Binder edits against a bacterial peptidyl-prolyl cis-trans isomerase

The target is a peptidyl-prolyl cis-trans isomerase from Bacteroidota, possibly one domain of the full protein, and the binder is a 90-residue miniprotein.

Target sequence: MRNHHTPPRTLPALRGSAVKKTSSRRVVVFLLLFLSLSACQQNQDPNKPRIQIQTSKGDIEIELYPQQAPQTVAAFLSYIDSGYYYNSNFYRALTMDNQPSNAPKTELIQGGIWKTNNKLAVRIPGIPHENTAQTNILHDEGVISLARAEPGTAGTEFFICLSKQPGLDLGGENVPDKQGYATFGKVVKGMGVVRKISRQNESDQYFSPPVAIYNIVRK

Starting binder: MLRKLFKRFLGPEYDEKEDVYEEKYQRIAELFKKYVNSDDDEDFTEEDEEELDDLLDEFRDDFPDFFEFLDNSFENGPINELDLIKLFLS

In silico complex, binder last:
């Protein structure tokens, strides 16, 4: 959230600097600008906050579910509020074409700060694990989830599912410990951007170059 | 936490290699801690990087079934090298 600023709109509206006739017009324009800025504030459900991932390929808007995944959402929002995702990237895609054919395949794009600030990524404390039975959010198309080594080690690194991924749910075979990954939101706008990212040039699953994330912000 | 994972996959073999496993495990973890805690590149030297690479190669040679499992997990899921570092440090 460090790079959003809609400072007050400057107009030739100069507080009453002209005669009352022009001041009256300037007051109305200022009020409309303030009302417009207030009206541009999203009327989002406060129980389902939205965030925007701003990438070189376009914007992705994600709805988060803090009532279902309270610790995961709180941590993710804290990373956003701390500015950790500024100039980060999507660095990896798993697609049907870049995985061994003899194993269950997954389809996702993965991002975070591994390529830009791996020391911070390692130092951040792990998040208590909230599995898909606890969240009641299965790994469906557009679901956002956290990467991790074992339960309780998830941090800044996240992925977005390109299709239904039951192997990533609790008990699924694509998770070494079968404890699932922590789901916490879903793409509500920009799934086309997610798919466009998944088709960028990669070598051995890693984008070359990484797809820039300019920032992740609250909406 | 990596010890619990190794014990699951190795069982009695873990106990037989305990001294080798702990020695390499401790040193790898120390080098990762040094890397993470360094304020600049000069604090983690080229010699440190070479030692870490050598130890990781030996660790892979010592536990081939575990690393085959990890490699398969890396190729078909969102786990990656960052997660391995975090396992050594947790």
């Amino acid at each position: 959230m460090r790079n959003h600023h809609t400072p007050p709109r400057t107009l030739p509206a100069l507080r009453g600097s002209a005669v009352k006739k022009t001041s009256s017009r300037r007051v109305v324009v200022f009020l409309l600008l303030f009302l417009s800025l207030s009206a541009c504030q999203q009327n989002q459900d406060p129980n389902k906050p939205r965030i925007q991932i701003q990438t070189s390929k376009g914007d992705i808007e994600i709805e988060l579910y803090p009532q279902q995944a309270p610790q995961t959402v709180a941590a993710f929002l804290s990373y956003i509020d701390s500015g950790y995702y500024y100039n980060s990237n999507f660095y990896r895609a798993l697609t049907m074409d870049n995985q061994p054919s003899n194993a269950p395949k997954t389809e996702l794009i993965q991002g975070g700060i591994w390529k830009t600030n791996n020391k911070l990524a390692v130092r951040i404390p792990g998040i208590p694990h909230e599995n898909t039975a606890q969240t009641n959010i299965l790994h469906d198309e557009g679901v956002i989830s956290l990467a991790r080594a074992e339960p309780g080690t998830a941090g800044t690194e996240f992925f977005i599912c390109l299709s239904k991924q039951p192997g990533l749910d609790l008990g699924g075979e694509n998770v070494p410990d079968k404890q699932g990954y922590a789901t916490f939101g879903k793409v509500v706008k920009g799934m086309g951007v997610v798919r466009k990212i998944s088709r960028q040039n990669e070598s051995d699953q890693y984008f070359s170059p990484p797809v820039a994330i300019y920032n992740i912000v609250r909406k | 936490m990596l010890r619990k994972l190794f014990k699951r996959f190795l069982g009695p073999e873990y106990d037989e290699k305990e001294d080798v496993y702990e020695e390499k495990y401790q040193r790898i973890a120390e080098l990762f801690k040094k890397y993470v805690n360094s304020d600049d590149d000069e604090d983690f030297t080229e010699e440190d990087e070479e030692e870490l690479d050598d130890l990781l190669d030996e660790f892979r040679d010592d536990f081939p079934d575990f690393f085959e499992f990890l490699d398969n997990s890396f190729e078909n899921g969102p786990i990656n090298e960052l997660d391995l570092i975090k396992l050594f440090l947790s």

The structures here are computed models, and every effect on binding is an estimate drawn from them that no experiment has tested.

The first variant carried one edit, E75Y, in the binder's fourth helix. Predicted binding stayed about the same, so the starting design remained the working design. Before the edit, E75 packed against the target's P100, in a loop, and its backbone hydrogen-bonded to Q205. Y75 kept the backbone bond but lost the contact with P100, while the neighboring binder residue N76 gained one with the target's A103. One contact lost and one gained may roughly have cancelled out.

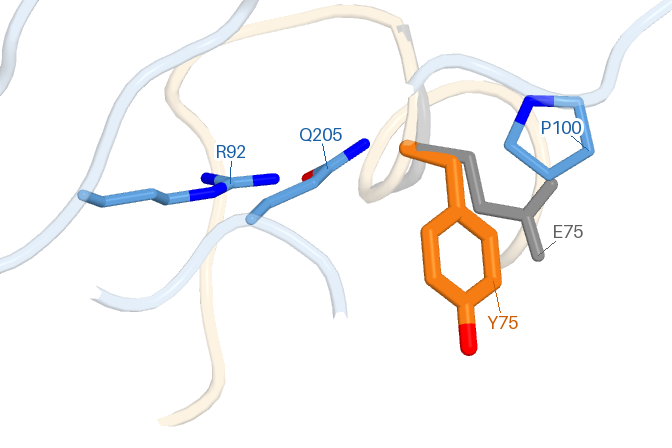
E75Y in close-up, with the old side chain in gray, the new one in orange and the target's R92, P100 and Q205 in blue. Only one of the repeated predictions is pictured each time, with dashes for its possible hydrogen bonds; only those that persist from model to model count as bonds in the text.

The next variant combined M1S, at the start of the chain, with N37W, in the second helix. It was predicted to bind better and became the working design. M1 had made only slight contact with the target's E150; S1 formed a hydrogen bond to it, through the backbone. N37 had scarcely met the target's R123, whereas W37 packed against it. Nearby, the binder's D39 and D41 formed salt bridges with R123 and K119, although V36 lost its packing on R123 and S38 a hydrogen bond to K119. A likely contribution is the broad surface tryptophan offers to arginine's long side chain, but the two edits were not tested apart.

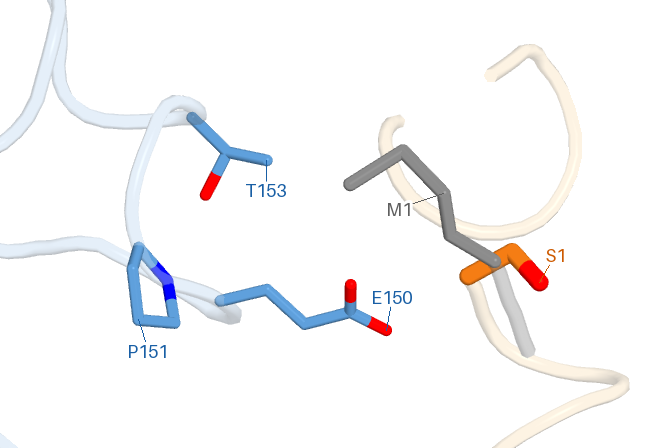
The M1S edit, shown with the target's E150, P151 and T153.

L10Q, in the binder's first helix, came next. It left the modelled interaction essentially unchanged, and the working design stayed as it was. Neither L10 nor Q10 had a lasting contact with the target. Elsewhere, the binder's R8 gained a salt bridge with E150, but S1 lost its backbone bond to that residue, D41 lost its salt bridge with K119, and I85 no longer packed on W114. Because position 10 does not touch the target, swapping a greasy side chain for a polar one there probably had little direct effect on the interface.

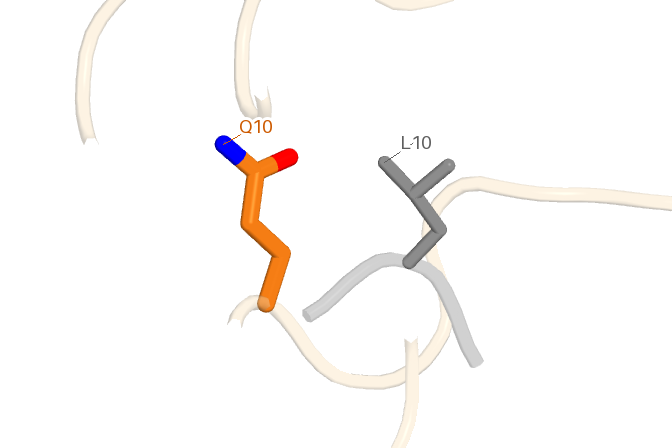
The L10Q edit, with the old binder laid onto the new pose and no target residue close enough to be drawn.

In the fifth helix, L82A shortened a side chain at the interface. The edit was predicted to boost binding, and it was carried forward. L82 had packed on the target's W114, A121, V122 and E157; A82 kept the first three and gave up E157. The binder also shifted its pose. S38 regained its hydrogen bond to K119, F74 packed on R92, and the backbone of P78 bonded to that of R148. In exchange, P78 lost a backbone bond to Q110, D41 its salt bridge with K119, and D83 a bond to the backbone of A149. Perhaps the smaller side chain relieved crowding and let the binder settle differently, while staying nonpolar beside A121 and V122.

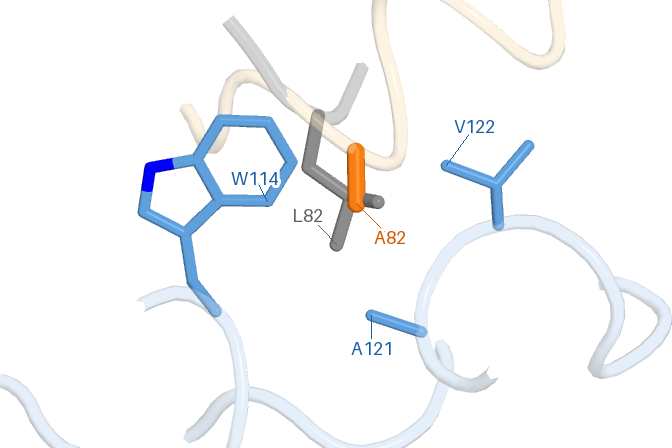
The L82A edit beside the target's W114, A121 and V122, with the old binder laid onto the new pose.

Two edits at the end of the second helix and just beyond it, V36E and S38Q, made up the following variant. The modelled interaction became much weaker, and the working design was kept. V36 had packed on the target's V122 and R123 and bonded to R123 through its backbone. E36 kept only faint contact with K119 and R123. S38 had held K119 with both backbone and side chain, and Q38 lost both bonds. The pose moved, Y35 and W37 lost their packing on N118 and R123, and the one gain was P78 against A147. Replacing a greasy valine with a charged glutamate probably forfeited the contact with V122, though the share owed to S38Q is unknown.

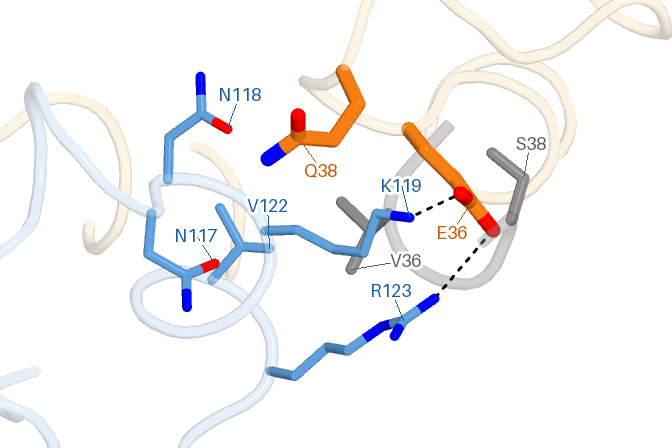
The V36E and S38Q edits, with the target's N117, N118, K119, V122 and R123.

Next came Y35L, in the second helix, together with P78E, in the loop before the fifth. Predicted binding fell sharply, and the variant was set aside. Y35 had hydrogen-bonded to the target's N118 and packed on N118 and K119. P78 had sat against L108, F159 and Y181, with a backbone bond to R148. For the variant, the model gave no placement reliable enough to read new contacts from. A negatively charged glutamate is a poor match for the greasy surfaces of L108 and F159, which may account for part of the loss; the effect of Y35L cannot be separated from it.

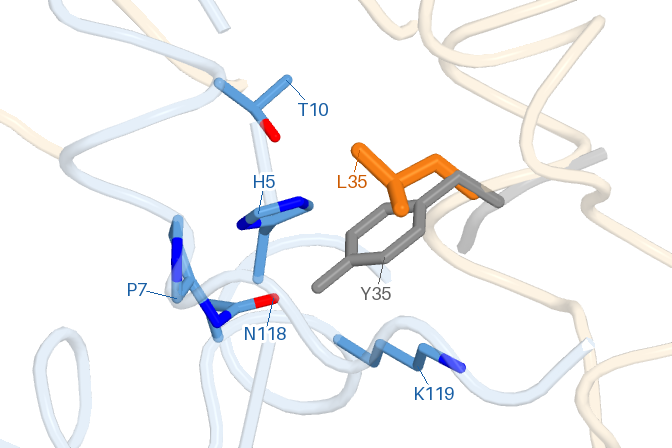
The Y35L edit laid onto the earlier design's pose, near the target's H5, P7, T10, N118 and K119.

D71T, in the fourth helix, was then paired with N80D, in the loop before the fifth. This variant was predicted to bind far worse, and the working design did not change. Position 71 had no lasting target contact before or after. N80 had hydrogen-bonded to the target's Y91 and packed on E157; D80 kept the bond but lost the packing. The pose also shifted, costing S38 its hydrogen bond to K119, F74 its packing on R92, and P78 its backbone bond to R148, while P78 gained a backbone bond to Q110. Placing a negative aspartate near the negative E157 may have caused repulsion, though D71T was present too.

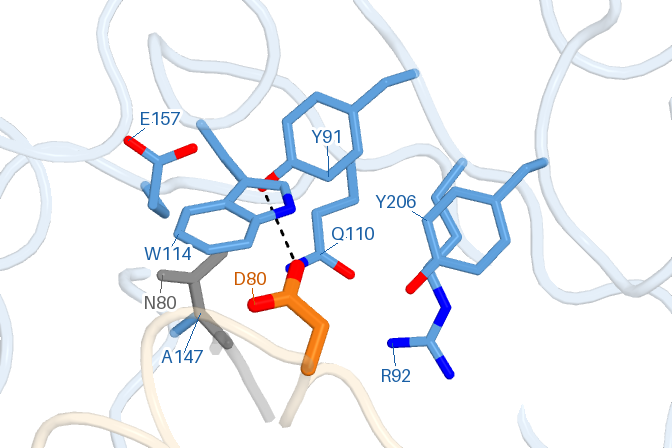
The N80D edit, with target residues including Y91, R92, Q110, W114 and E157.

The next variant held D71N, again in the fourth helix, and I85M, in the fifth. It was predicted to bind worse, so it was not adopted. N71, like D71, had no steady contact with the target. M85 packed on W114 and V122 just as I85 had. Elsewhere, P78 gained packing on A147, and N76 lost its hydrogen bond to Q99. That lost bond is the only visible cost, and the contacts do not otherwise explain the result.

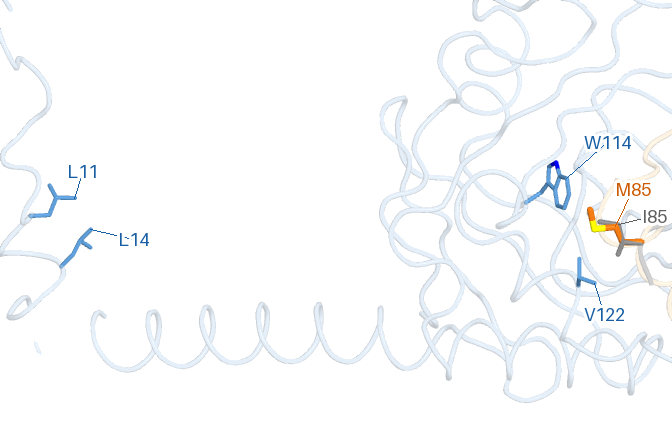
The I85M edit, with the target's L11, L14, W114 and V122.

F67Y, in the fourth helix, and K86R, in the fifth, were tried together. The pair was predicted to diminish binding, and the working design stood. Position 67 had no lasting target contact with either residue. K86 had packed on V122 and hydrogen-bonded to the backbone of I124 and T153. R86 kept all of this and added bonds to the backbone of A121 and V122. P78 also gained packing on A147, while L84 lost its contact with A149. The variant had more hydrogen bonds yet a poorer prediction, and the contacts do not show why.

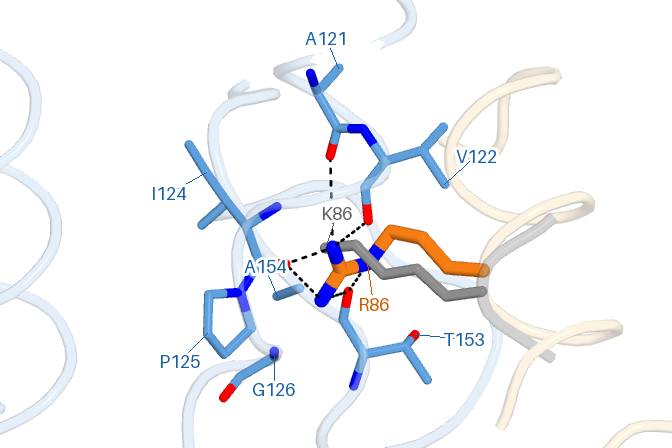
The K86R edit, with target residues including A121, V122, I124 and T153.

Y35W, in the second helix, was then joined with G77T, in the loop after the fourth. The modelled interaction got stronger, and both edits entered the working design. W35 gave up the hydrogen bond Y35 had made to the target's N118, but it still packed on N118 and K119 and now reached V122. T77 kept the backbone bond to R92 that G77 had made, and added packing on N174. V36 gained contact with K119, while F74 lost its packing on R92 and P78 its backbone bond to R148. The larger aromatic surface of tryptophan may have more than repaid the lost bond, but G77T could have contributed as well.

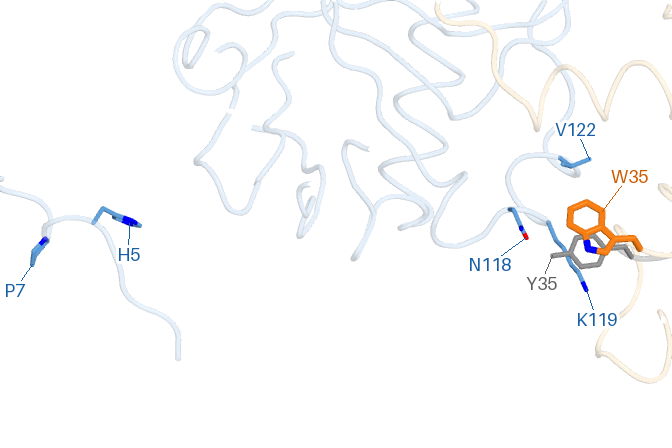
The Y35W edit, with the target's H5, P7, N118, K119 and V122.

F9Y, in the first helix, was tested alone. Predicted binding was about level with that of the working design, which was retained. Neither F9 nor Y9 had a lasting contact with the target, and the only recorded change was a new backbone hydrogen bond from the binder's I79 to Q110. With position 9 away from the interface, the added polarity of tyrosine probably had little to act on.

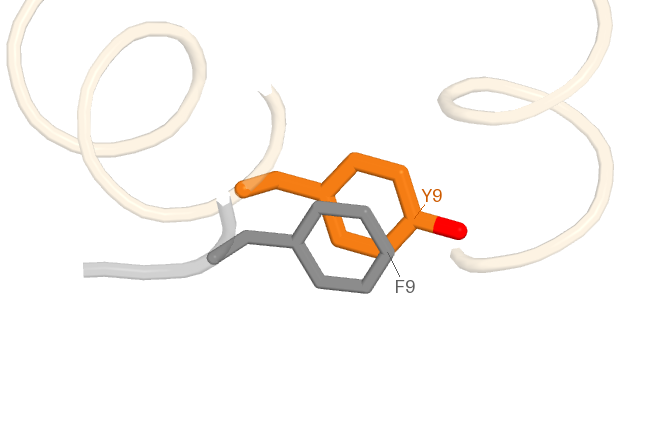
The F9Y edit, with no target residue close enough to be drawn.

I79T and N80T altered neighboring residues in the loop before the fifth helix. Together they were predicted to make binding much worse, and neither was kept. I79 had packed on the target's A149, while N80 had hydrogen-bonded to Y91 and packed on E157. The model could not place the variant dependably, so no replacement contacts can be described. Threonine is smaller and more polar than isoleucine, which may have weakened the greasy contact with A149, but the two edits cannot be told apart.

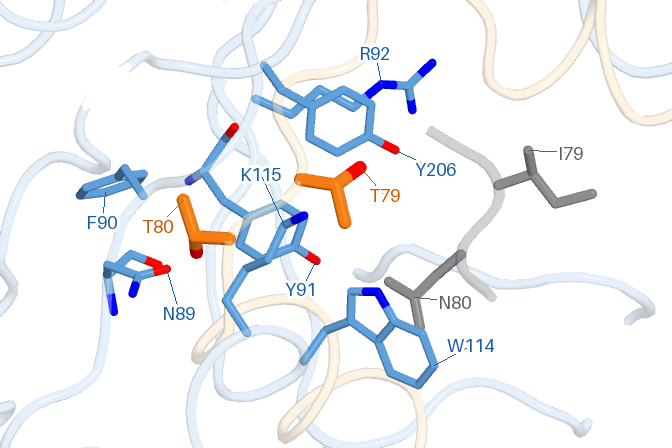
The I79T and N80T edits laid onto the earlier design's pose, near target residues including Y91, R92 and W114.

P78I changed the adjacent loop residue on its own. It was predicted to bind far worse, leaving the working design in place. P78 had packed on the target's L108, F159 and Y181. I78 kept those contacts, added A147 and L168, and made backbone bonds to R148 and Y181. N80 also gained packing on W114. Against this, N76 lost a backbone bond to T106, and I85 lost its packing on W114. The gains at position 78 itself make the large drop hard to explain from contacts, but with only one edit present, the drop belongs to the loss of proline.

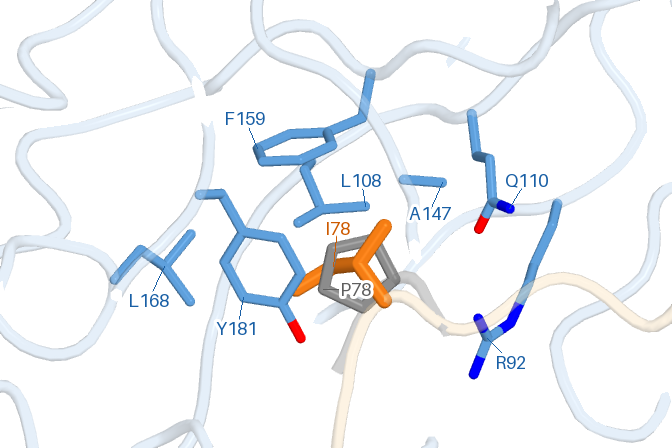
The P78I edit, with target residues including L108, A147, F159, L168 and Y181.

The same position was edited again as P78W, alongside E81Y in the fifth helix. Here too the modelled interaction was far weaker, and the variant was dropped. W78 still packed on the target's Y181 and picked up P176 and a backbone bond to Y181, but it lost L108 and F159. Y81 packed on W114 as E81 had. D39 gained a salt bridge with R123, while backbone bonds from N76 to T106 and from T77 to R92 disappeared, as did L84's packing on A149. Tryptophan may simply be too large to sit where proline met L108 and F159; any part played by E81Y is unresolved.

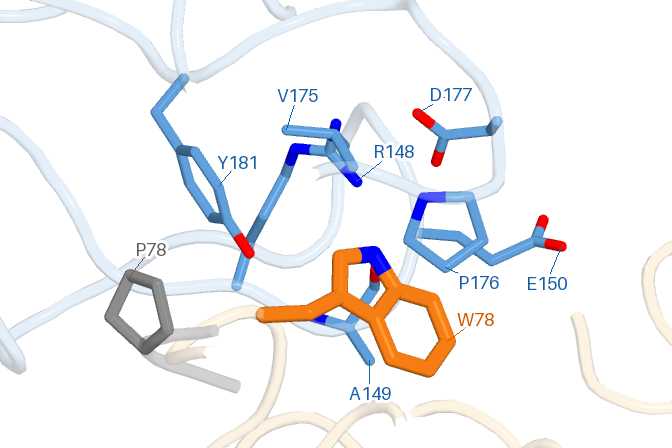
The P78W edit near target residues including P176, D177 and Y181, with the old binder laid onto the new pose.

V36F, in the second helix, was combined with A82I, in the fifth. Binding was predicted to be much worse, and the working design was unchanged. V36 had packed on the target's K119 and V122 and bonded to R123 through its backbone. F36 packed on N118, K119 and V122, but the backbone bond was gone. I82 held W114 and A121 and added N118 and V122. W37 moved onto K119 and V122, and N76 gained a bond to the backbone of P104, yet W35 lost all its packing on N118, K119 and V122. The two bulkier side chains may have crowded W35 out of its place.

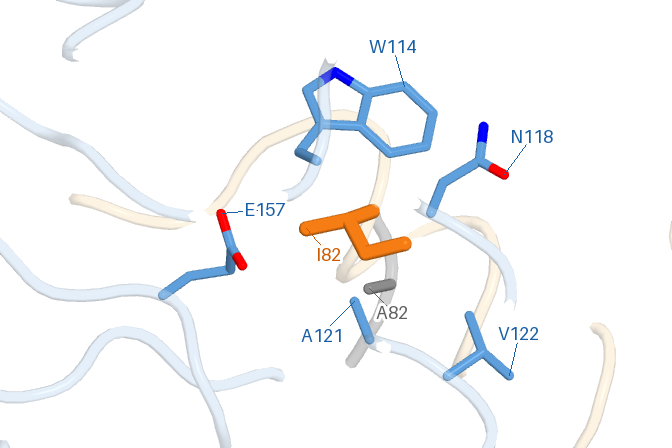
The A82I edit, with the target's W114, N118, A121, V122 and E157.

The best design overall was therefore the one carrying M1S, N37W, L82A, Y35W and G77T. It was predicted to bind far better than the starting binder.

Final binder: SLRKLFKRFLGPEYDEKEDVYEEKYQRIAELFKKWVWSDDDEDFTEEDEEELDDLLDEFRDDFPDFFEFLDNSFENTPINEADLIKLFLS

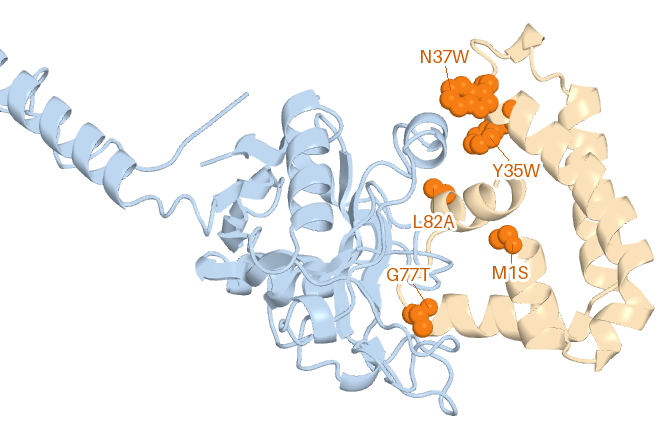
The whole final complex, with the target in pale blue, the binder in pale orange and the side chains that differ from the start as orange spheres.

Taken together, the predictions favor a binder that covers the target's helical patch around N118, K119, V122 and R123 with its second helix. Broad aromatic side chains look suitable at positions 35 and 37, although each tryptophan arrived with another edit. Position 36 appears to want a modest, greasy residue such as valine: the variants with glutamate or phenylalanine there both fared far worse, each with a second edit present. S38 is worth keeping for its bonds to K119, though its replacement was tested only alongside V36E.

On the fifth helix, position 82 favors a small, nonpolar side chain near W114, A121 and V122. Alanine improved on leucine by itself, and isoleucine, tested with V36F, came with a large loss. I85 and K86 are best left alone for now, since the variants that changed them were predicted to be worse, although each included another edit.

The clearest warning concerns the loop before that helix. P78 meets L108, F159 and Y181, and isoleucine alone was enough to cause a large predicted loss; the variants with glutamate or tryptophan there also did far worse. Next to it, I79 and N80 are better kept, with particular caution about adding negative charge near E157. Edits at positions 9 and 10, away from the target, changed little, as did E75Y at the interface's edge. Finally, a longer list of contacts is not a safe guide here: P78I and the variant with K86R both gained contacts at the edited residue and were still predicted to bind less well.